Researcher: What are the two sequences?

Modeller: The target is a DUF4411 family protein from bacteria, and the binder is an antibody Fv made of VH and VL. Residues are numbered sequentially along each chain.

Target: MDLREGPSTRIDLEEDVDVDLLRRVIEEGYARDLTDQEIEIIGRDPFLISHALKSPDQRCVVTAEISKPSKQRANRKVPDVCNDFGIRPMDSF

Starting antibody: VH: EVQLVQSGPELKKPGASVKVSCKASGYTPSYSFMNWVRQAPGQGLEWMGWILYGNGKTTYADDFKGRFVFSLDTSVSTAYLQISSLKAEDTAVYYCERFITSVNWGQGTLVTVSS VL: DIQVTQSPSSLSASVGDRVTITCITSTDIKYYNNWYQQKPGKVPKLLISGKGYLRPGVPSRFSGSGSGTDFTLTISSLQPEDVATYYCLQLDGSLFTFGQGTKVEIK

Predicted complex (target, then binder):
Amino acid sequence: MDLREGPSTRIDLEEDVDVDLLRRVIEEGYARDLTDQEIEIIGRDPFLISHALKSPDQRCVVTAEISKPSKQRANRKVPDVCNDFGIRPMDSF
Amino acid sequence: EVQLVQSGPELKKPGASVKVSCKASGYTPSYSFMNWVRQAPGQGLEWMGWILYGNGKTTYADDFKGRFVFSLDTSVSTAYLQISSLKAEDTAVYYCERFITSVNWGQGTLVTVSS
Amino acid sequence: DIQVTQSPSSLSASVGDRVTITCITSTDIKYYNNWYQQKPGKVPKLLISGKGYLRPGVPSRFSGSGSGTDFTLTISSLQPEDVATYYCLQLDGSLFTFGQGTKVEIK
Repeated sequence: MDLREGPSTRIDLEEDVDVDLLRRVIEEGYARDLTDQEIEIIGRDPFLISHALKSPDQRCVVTAEISKPSKQRANRKVPDVCNDFGIRPMDSF
Repeated sequence: EVQLVQSGPELKKPGASVKVSCKASGYTPSYSFMNWVRQAPGQGLEWMGWILYGNGKTTYADDFKGRFVFSLDTSVSTAYLQISSLKAEDTAVYYCERFITSVNWGQGTLVTVSS
Repeated sequence: DIQVTQSPSSLSASVGDRVTITCITSTDIKYYNNWYQQKPGKVPKLLISGKGYLRPGVPSRFSGSGSGTDFTLTISSLQPEDVATYYCLQLDGSLFTFGQGTKVEIK
């Protein structure tokens, strides 16, 4: 999973984290009461999505995940979470 | 379900150093944050800063830039707070707090700095 | 760093009273203002997070409201177990700031 600015510019994941945006992605995109196991399942996904949320018109998330709208909580797929925030998901090809 | 267990109380003299540990008893995600919070006797809570587990990046509140250093040993799931050149006003309970989703507090570590 | 001013610093009220604690920030906060309860001798506990989200297991007599620079914790009917010090916490980007606390006692 990858973060891009514009169609071709890869963004370094070493940007400073915006803790407000990270909380928003986790709580509103996944769940407000995730278990430690669920947090492990979602891995770095909320971290990357929160960086895209800093500039949603200029940034997108590149993912190989396939949309599955019926999945809930930690099982939600990146494209579906991105759509909740108006972030464009792109496939890795 | 994750418990944060902190090291025991410390009695130190001015000018010494102290290292407080905070061990997680369960899983800690790579992007989990560990806050450090100070509470002097009879006083309120002060946010000191955080450390990010996944890459060890730190952020310090302005009043805690300098003598206060956060670190990690991920091999034993332990975060550390080191305070150098201890002063009497450093006497306080120091808490670790895991935040983002599962908000857990350590039990606190009393550091007493006294001549 | 952001300045956060909490008022009053202490109050004494009767069981059943409505209690209001305010938290004023030096900068405009969109919606992330947390409230913590610390009972004597205990570690702090998160009561309300974000946009007034009442954490699971917290009694419904607690509520949070506000926006911009003014935020309020309300206890609609004070109970004996609510004797504690209450702290607001403001989050802005990557920085947190606690209010100085409000000690709540029963008359």

Researcher: Where does the antibody sit?

Modeller: Mostly on target helices, from about Val19 to Glu28 and Asp36 to Phe47, plus the loops beside them. Greasy residues (Val19, Leu22, Ile26, Ile39, Phe47) lie among acids (Asp16, Asp20, Asp36, Glu40) and arginines (Arg23, Arg24, Arg32). All structures and binding effects here are computed, not measured.

Researcher: The starting antibody is the first working design. What do glutamine in place of VH Arg98, aspartate in place of VL Leu91 and threonine in place of VL Ser94 do?

Modeller: Arg98 forms a salt bridge with target Asp36, Leu91 packs against Val19 and Asp20, and the Ser94 side chain hydrogen-bonds to the backbone of Val17. This variant is predicted to weaken binding severely, and the model settles on no reliable pose. Losing a positive charge opposite Asp36 and placing an acid near Asp20 probably both hurt. The working design stays.

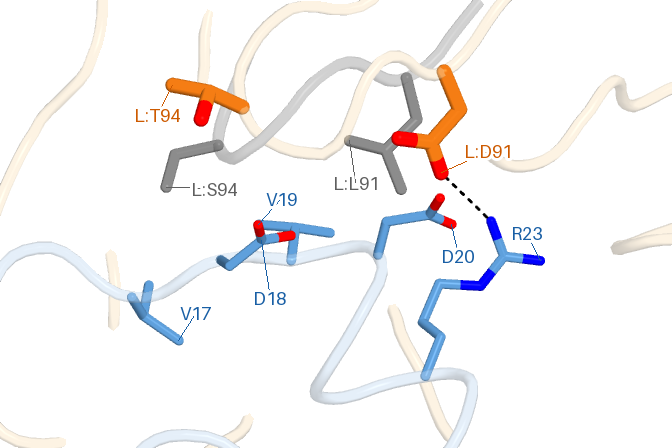
Aspartate in place of VL Leu91 and threonine in place of VL Ser94, near target Val17, Val19 and Asp20; old side chains are gray, new ones orange and target residues blue. Each close-up shows one of several predicted models, with close polar atoms joined by dashes; the discussion ignores those that don't recur across predictions.

Researcher: And valine in place of VH Phe99 with lysine in place of VL Leu91?

Modeller: Both old residues pack on Val19, and Leu91 also reaches Asp20. Computed binding goes down sharply, again without a dependable pose. Valine is smaller than phenylalanine and lysine is charged, so a loss of greasy contact is the likely cause, though the mutations can't be separated. Neither is kept.

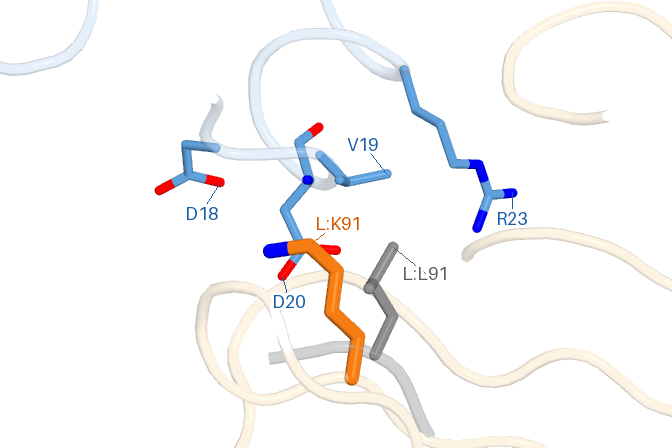
Lysine in place of VL Leu91, laid onto the earlier design's pose, near target Val19, Asp20 and Arg23.

Researcher: Next, valine in place of VH Thr101 and glycine in place of VL Ser94.

Modeller: Thr101 packs on Ile39, while Ser94 holds the backbone of Val17. Predicted affinity is essentially unchanged, so the working design stays. Val101 packs on Ile26 instead, and Gly94 makes only slight contact with Val19 and Asp20. Neighbouring VL Gly93 loses its backbone bonds to those two residues, but VL Tyr53 gains a hydrogen bond to Asp33. Gains and losses may simply offset.

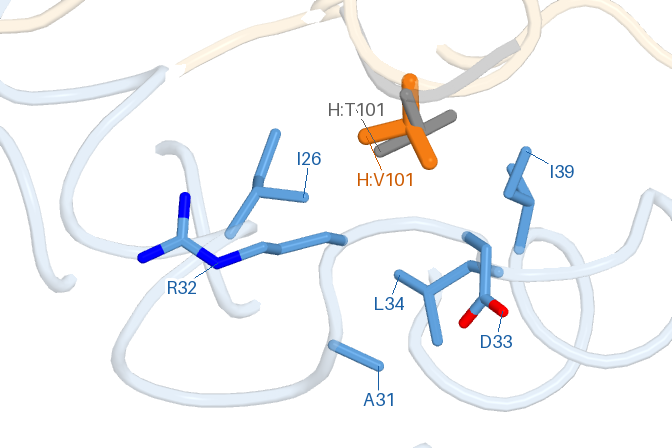
Valine in place of VH Thr101, near target Ile26, Asp33 and Ile39.

Researcher: What about isoleucine in place of the same Thr101, with tyrosine in place of VH Ser32?

Modeller: Ser32 has no steady target contact, and Thr101 still packs on Ile39. The pair is predicted to strengthen binding, and both mutations enter the working design. Ile101 packs on Ile26, Glu27 and Asp33, and VH Phe33 now also meets Phe47. Tyr32 touches nothing steadily, so the larger greasy side chain at 101 is the likelier contributor, though the pair isn't separated.

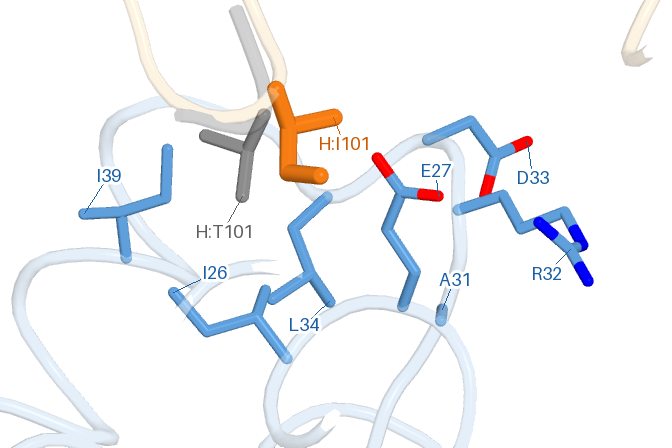
Isoleucine in place of VH Thr101, near target Ile26, Glu27 and Asp33.

Researcher: From there, leucine in place of VH Pro29, alanine in place of VH Phe99 and arginine in place of VL Tyr31?

Modeller: Pro29 packs on Asp36 and Ile39, Phe99 on Val19 and Arg23, and Tyr31 both packs on and hydrogen-bonds to Arg24. The predicted effect is strongly negative. None of the three new residues keeps a steady contact. Alanine offers little surface, and arginine would face Arg24 with like charge, which may explain part of the loss. All three are dropped.

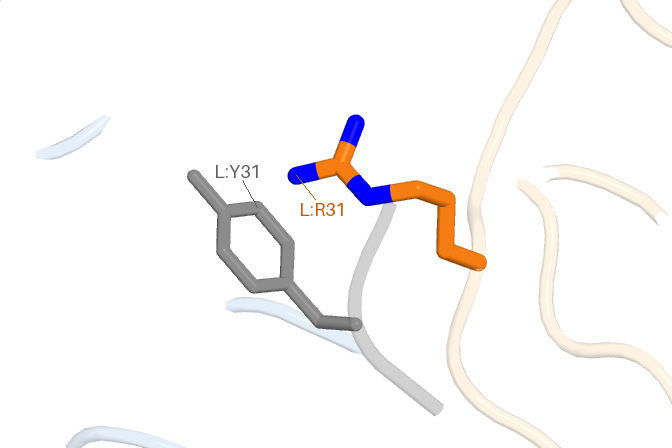
Arginine in place of VL Tyr31, with the old binder laid onto the new pose; no target residue is close enough to be drawn.

Researcher: How about phenylalanine in place of VL Tyr32 and lysine in place of VL Gly93?

Modeller: Tyr32 packs on Asp20, Arg23 and Arg24, and its side chain bonds to Arg24's backbone. Gly93 makes backbone bonds to Val19 and Asp20. The variant is predicted to be harmless, but no better, so it isn't adopted. Phe32 still packs on Arg23, while Lys93 only grazes the target. Keeping the aromatic ring may be what matters most at 32.

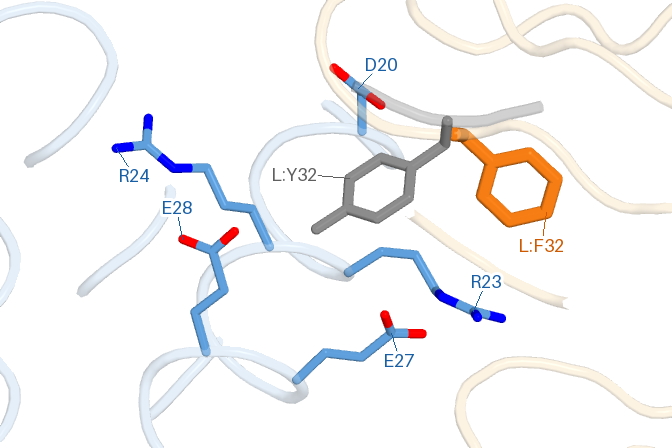
Phenylalanine in place of VL Tyr32, near target Asp20, Arg23 and Arg24.

Researcher: Now methionine in place of VH Ser30 and leucine in place of VL Tyr53.

Modeller: Ser30 hydrogen-bonds to Glu40 through both backbone and side chain, and Tyr53 packs on Arg32. Computed binding goes down, so the working design stands. Met30 barely meets Arg44, whereas Leu53 still packs on Arg32. Methionine can't replace the serine's side-chain hydrogen bond, a plausible reason for the drop.

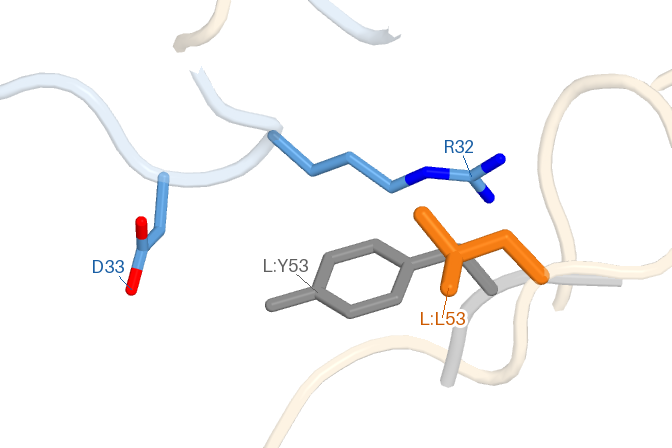
Leucine in place of VL Tyr53, near target Arg32 and Asp33.

Researcher: Does aspartate in place of Ser30 behave differently, paired with serine in place of VL Gly93?

Modeller: The old contacts are the same: Ser30 with Glu40, Gly93 with Val19 and Asp20. This variant, too, is predicted to weaken binding, and it is set aside. Asp30 gains a salt bridge with Arg44 but loses the bonds to Glu40, and Ser93 keeps its backbone bonds. An acid near Glu40 is probably unwelcome, whatever Arg44 offers.

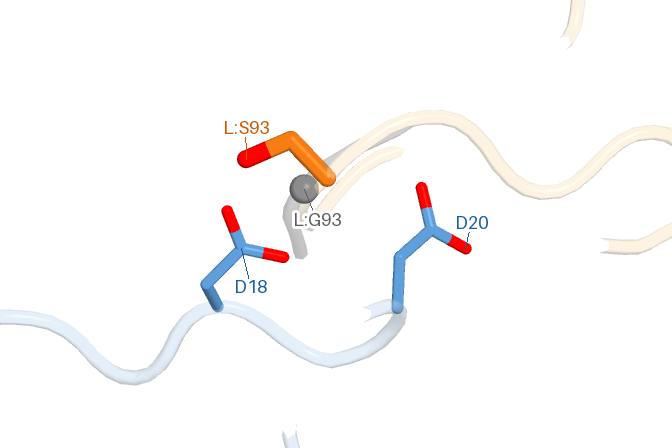
Serine in place of VL Gly93, near target Asp18 and Asp20.

Researcher: And glutamate in place of VH Tyr27, arginine in place of VL Lys51 and aspartate in place of VL Ser94?

Modeller: Tyr27 packs on Asp36, Gln37 and Glu40, Lys51 forms a salt bridge with Glu28, and Ser94 bonds to Val17's backbone. Together the mutations are predicted to be very harmful. Glu27 and Arg51 lose steady contact, and Asp94 barely reaches Val19. Glutamate beside Asp36 and Glu40 brings like charges together, a likely part of the problem. The working design is unchanged.

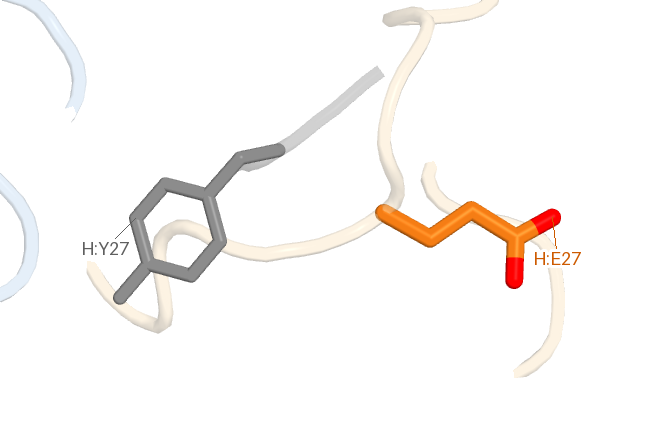
Glutamate in place of VH Tyr27, with the old binder laid onto the new pose; no target residue is close enough to be drawn.

Researcher: Leucine in place of Pro29 again, now with asparagine in place of VH Arg98 and lysine in place of VL Tyr32?

Modeller: Pro29 touches Asp36 and Ile39, Arg98 pairs with Asp36, and Tyr32 lies against Asp20, Arg23 and Arg24. Predicted affinity is far lower, and no trustworthy pose emerges. Asparagine has no charge to offer Asp36, and Lys32 sits near two arginines, so poorer charge matching is a reasonable inference. Nothing carries forward.

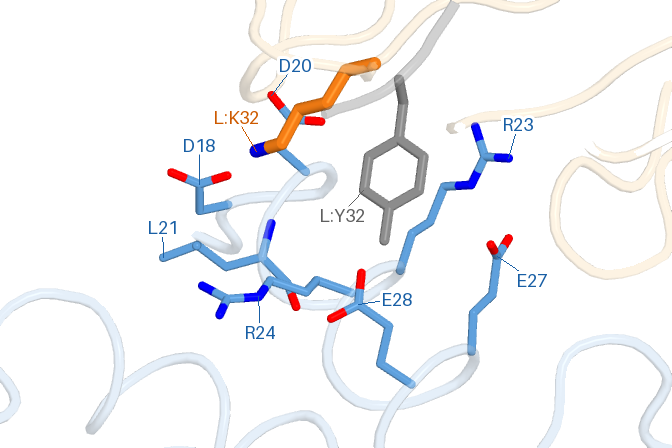
Lysine in place of VL Tyr32, laid onto the earlier design's pose, near target Asp20, Arg23 and Arg24.

Researcher: On VL alone, isoleucine in place of Tyr31, leucine in place of Gly50 and tyrosine in place of Leu91?

Modeller: Tyr31 holds Arg24, Gly50 barely meets Arg23, and Leu91 packs on Val19 and Asp20. Binding is predicted to weaken greatly. Yet Leu50 gains packing on Glu27 and Glu28, and Tyr91 adds a hydrogen bond to Arg23. Ile31 loses its contact, since it can't hydrogen-bond to Arg24 as tyrosine does; that may contribute, but the size of the drop isn't explained. The variant is rejected.

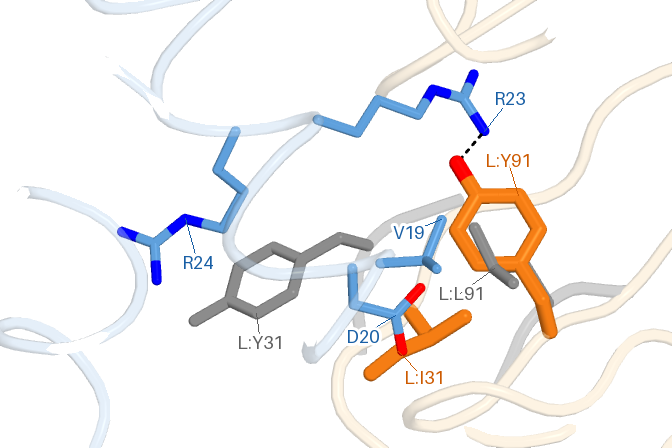
Tyrosine in place of VL Leu91 and isoleucine in place of VL Tyr31, near target Val19, Asp20, Arg23 and Arg24.

Researcher: Then tyrosine in place of VH Phe99, leucine in place of VH Ile100 and isoleucine in place of VL Leu91?

Modeller: Phe99 packs on Val19 and Arg23, Ile100 only brushes Arg23 and Ile26, and Leu91 packs on Val19 and Asp20. The predicted effect is positive, and all three mutations join the working design. Tyr99 hydrogen-bonds to Arg23, Leu100 packs on Leu22, Ile26 and Ile39, and Ile91 keeps the old packing. Fuller greasy contact at 100 and the new polar contact at 99 may both help, but their shares are unknown.

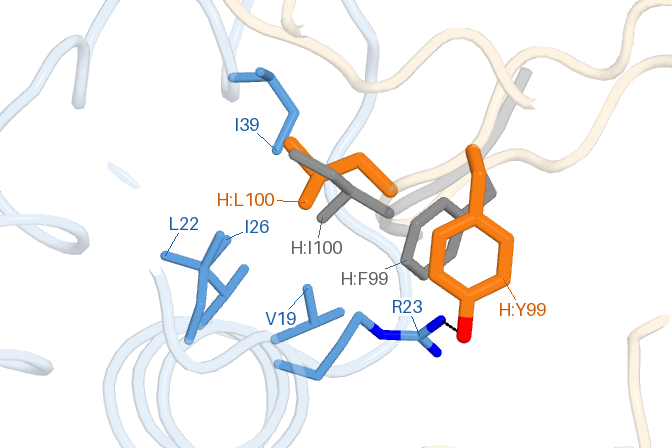
Leucine in place of VH Ile100 and tyrosine in place of VH Phe99, near target Leu22, Arg23, Ile26 and Ile39.

Researcher: With those in place, what of proline in place of VH Tyr53, glutamine in place of VH Lys57 and arginine in place of VL Leu95?

Modeller: Tyr53 and Leu95 have no steady target contact. Lys57 forms a salt bridge with Asp16 and bonds to Glu14's backbone. Computed binding goes up, and all three are carried forward. Gln57 keeps only packing on Asp16, while Pro53 and Arg95 still touch nothing steadily. Elsewhere, VH Thr28 gains contact with Glu40 as Tyr27 loses its packing. The contacts don't clearly explain the gain.

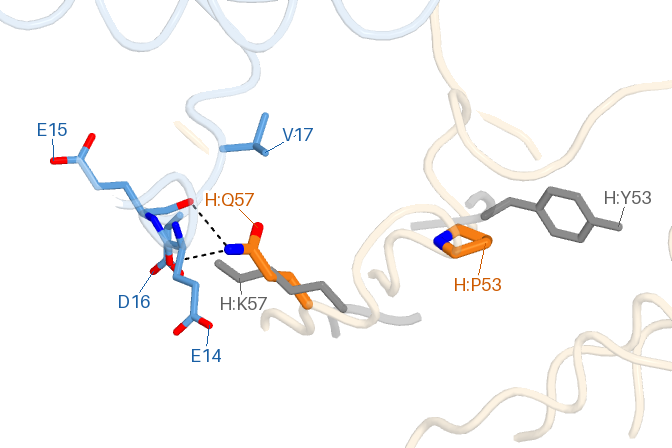
Glutamine in place of VH Lys57 and proline in place of VH Tyr53, near target Glu14 and Asp16.

Researcher: Valine in place of the new Leu100, with leucine in place of VL Ser49 and phenylalanine in place of VL Lys51?

Modeller: Leu100 packs on Ile26 and Ile39, Ser49 barely meets Arg23, and Lys51 pairs with Glu28. This is predicted to be badly harmful. Val100 only grazes Leu22 and Ile26, Leu49 hardly meets Glu27, and Phe51 has no steady contact. A shorter side chain at 100 and a lost charge at 51 are both plausible causes. The working design holds.

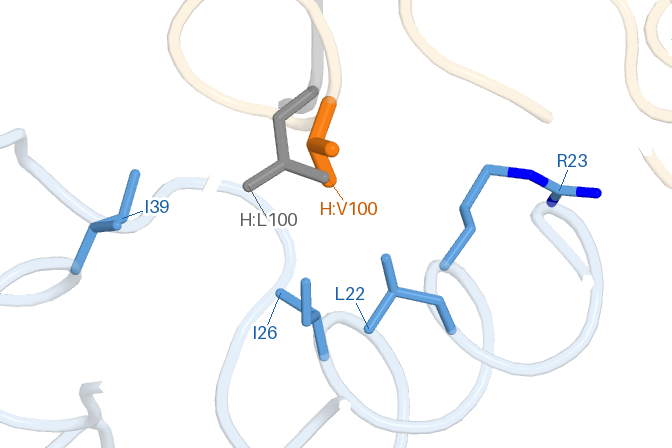
Valine in place of VH Leu100, near target Leu22, Ile26 and Ile39.

Researcher: What if Leu100 gives way to tyrosine, with lysine in place of both VH Tyr27 and VH Gln57?

Modeller: Tyr27 barely meets Asp36 and Glu40, Gln57 packs on Asp16, and Leu100 on Ile26 and Ile39. Predicted affinity is much lower, so none is kept. Surprisingly, Tyr100 touches more, including Leu22 and Phe47, and Lys57 regains the salt bridge with Asp16. Thr28 loses Glu40, but the contacts don't account for so large a fall.

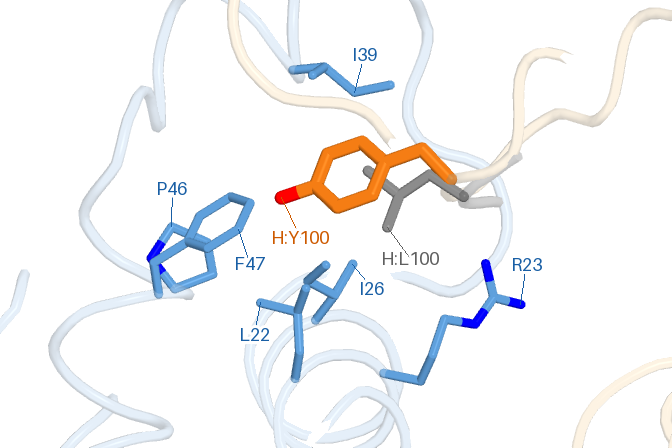
Tyrosine in place of VH Leu100, near target Leu22, Ile26, Ile39 and Phe47.

Researcher: And tryptophan in place of Leu100, with histidine in place of Gln57 and aspartate in place of VL Tyr53?

Modeller: The old residues pack on Ile26 and Ile39, on Asp16 and on Arg32, respectively. Again the variant is predicted to weaken binding heavily. Trp100 packs on Leu22, Ile26 and Ile39, and Asp53 forms a salt bridge with Arg32 but lies near Glu27; His57 barely meets Glu14. That like-charge approach may cost something, though the contacts leave much unexplained. The working design remains.

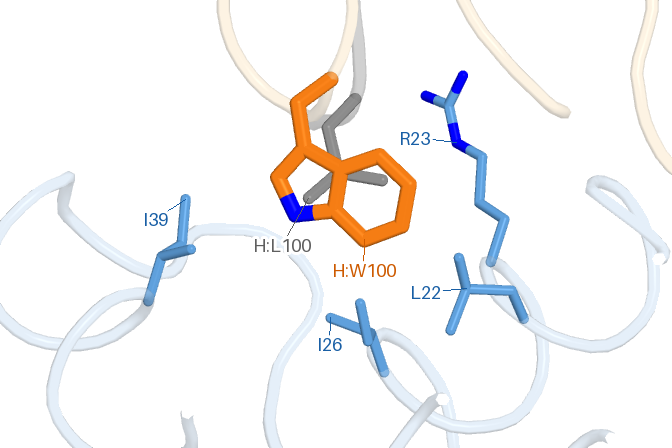
Tryptophan in place of VH Leu100, near target Leu22, Ile26 and Ile39.

Researcher: Back at VH 101, what does leucine in place of Ile101 do, alongside glutamate in place of VL Gly93?

Modeller: Ile101 packs on Ile26, Glu27 and Asp33, and Gly93 keeps its backbone bonds to Val19 and Asp20. Computed binding barely moves, so neither mutation is adopted. Leu101 packs on Ile26, Glu27 and Leu34. Glu93 preserves the backbone bonds despite sitting near Asp18. One greasy side chain probably substitutes well for the other.

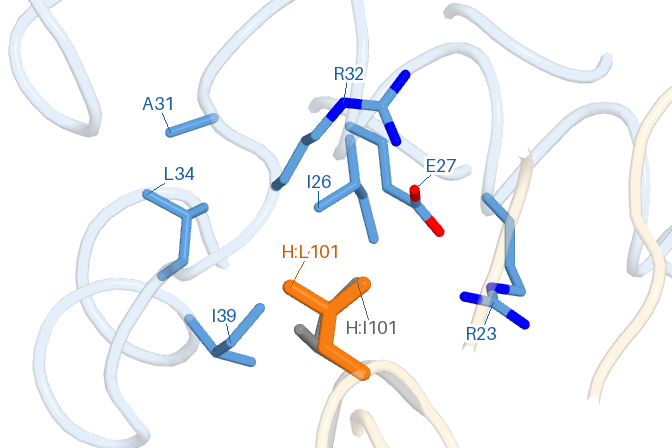
Leucine in place of VH Ile101, near target Ile26, Glu27 and Leu34.

Researcher: Which design is best overall?

Modeller: The working design with VH Tyr32, Pro53, Gln57, Tyr99, Leu100 and Ile101, and VL Ile91 and Arg95. Its predicted affinity is far higher than the starting antibody's.

Final antibody: VH: EVQLVQSGPELKKPGASVKVSCKASGYTPSYYFMNWVRQAPGQGLEWMGWILPGNGQTTYADDFKGRFVFSLDTSVSTAYLQISSLKAEDTAVYYCERYLISVNWGQGTLVTVSS VL: DIQVTQSPSSLSASVGDRVTITCITSTDIKYYNNWYQQKPGKVPKLLISGKGYLRPGVPSRFSGSGSGTDFTLTISSLQPEDVATYYCLQIDGSRFTFGQGTKVEIK

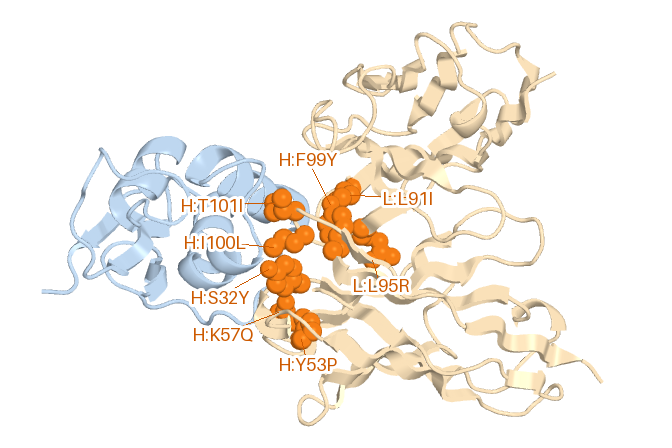
The whole final complex, with the target pale blue, the binder pale orange and the side chains that differ from the start shown as orange spheres.

Researcher: What does this target want from a binder?

Modeller: The predictions favor a greasy VH centre. At 100, leucine does best; valine, tyrosine and tryptophan all appear in variants with much lower predicted affinity, though never alone. At 101, isoleucine or leucine suits Ile26. At 99, keep a large aromatic, with tyrosine able to reach Arg23.

Around that centre, match charge. Keep VH Arg98 facing Asp36 and VL Lys51 facing Glu28. Keep VH Ser30, since variants with either replacement are predicted to weaken binding, and avoid an acid at VH 27. At VH 57, a salt bridge with Asp16 appears dispensable.

On VL, favor tyrosine at 31 and an aromatic at 32, both beside arginines, and leucine or isoleucine at 91 against Val19. Position 93 tolerates lysine or glutamate in the variants tried. Most of these mutations were modelled in groups, so each lesson is a lead to test singly, and more contacts don't guarantee stronger predicted binding.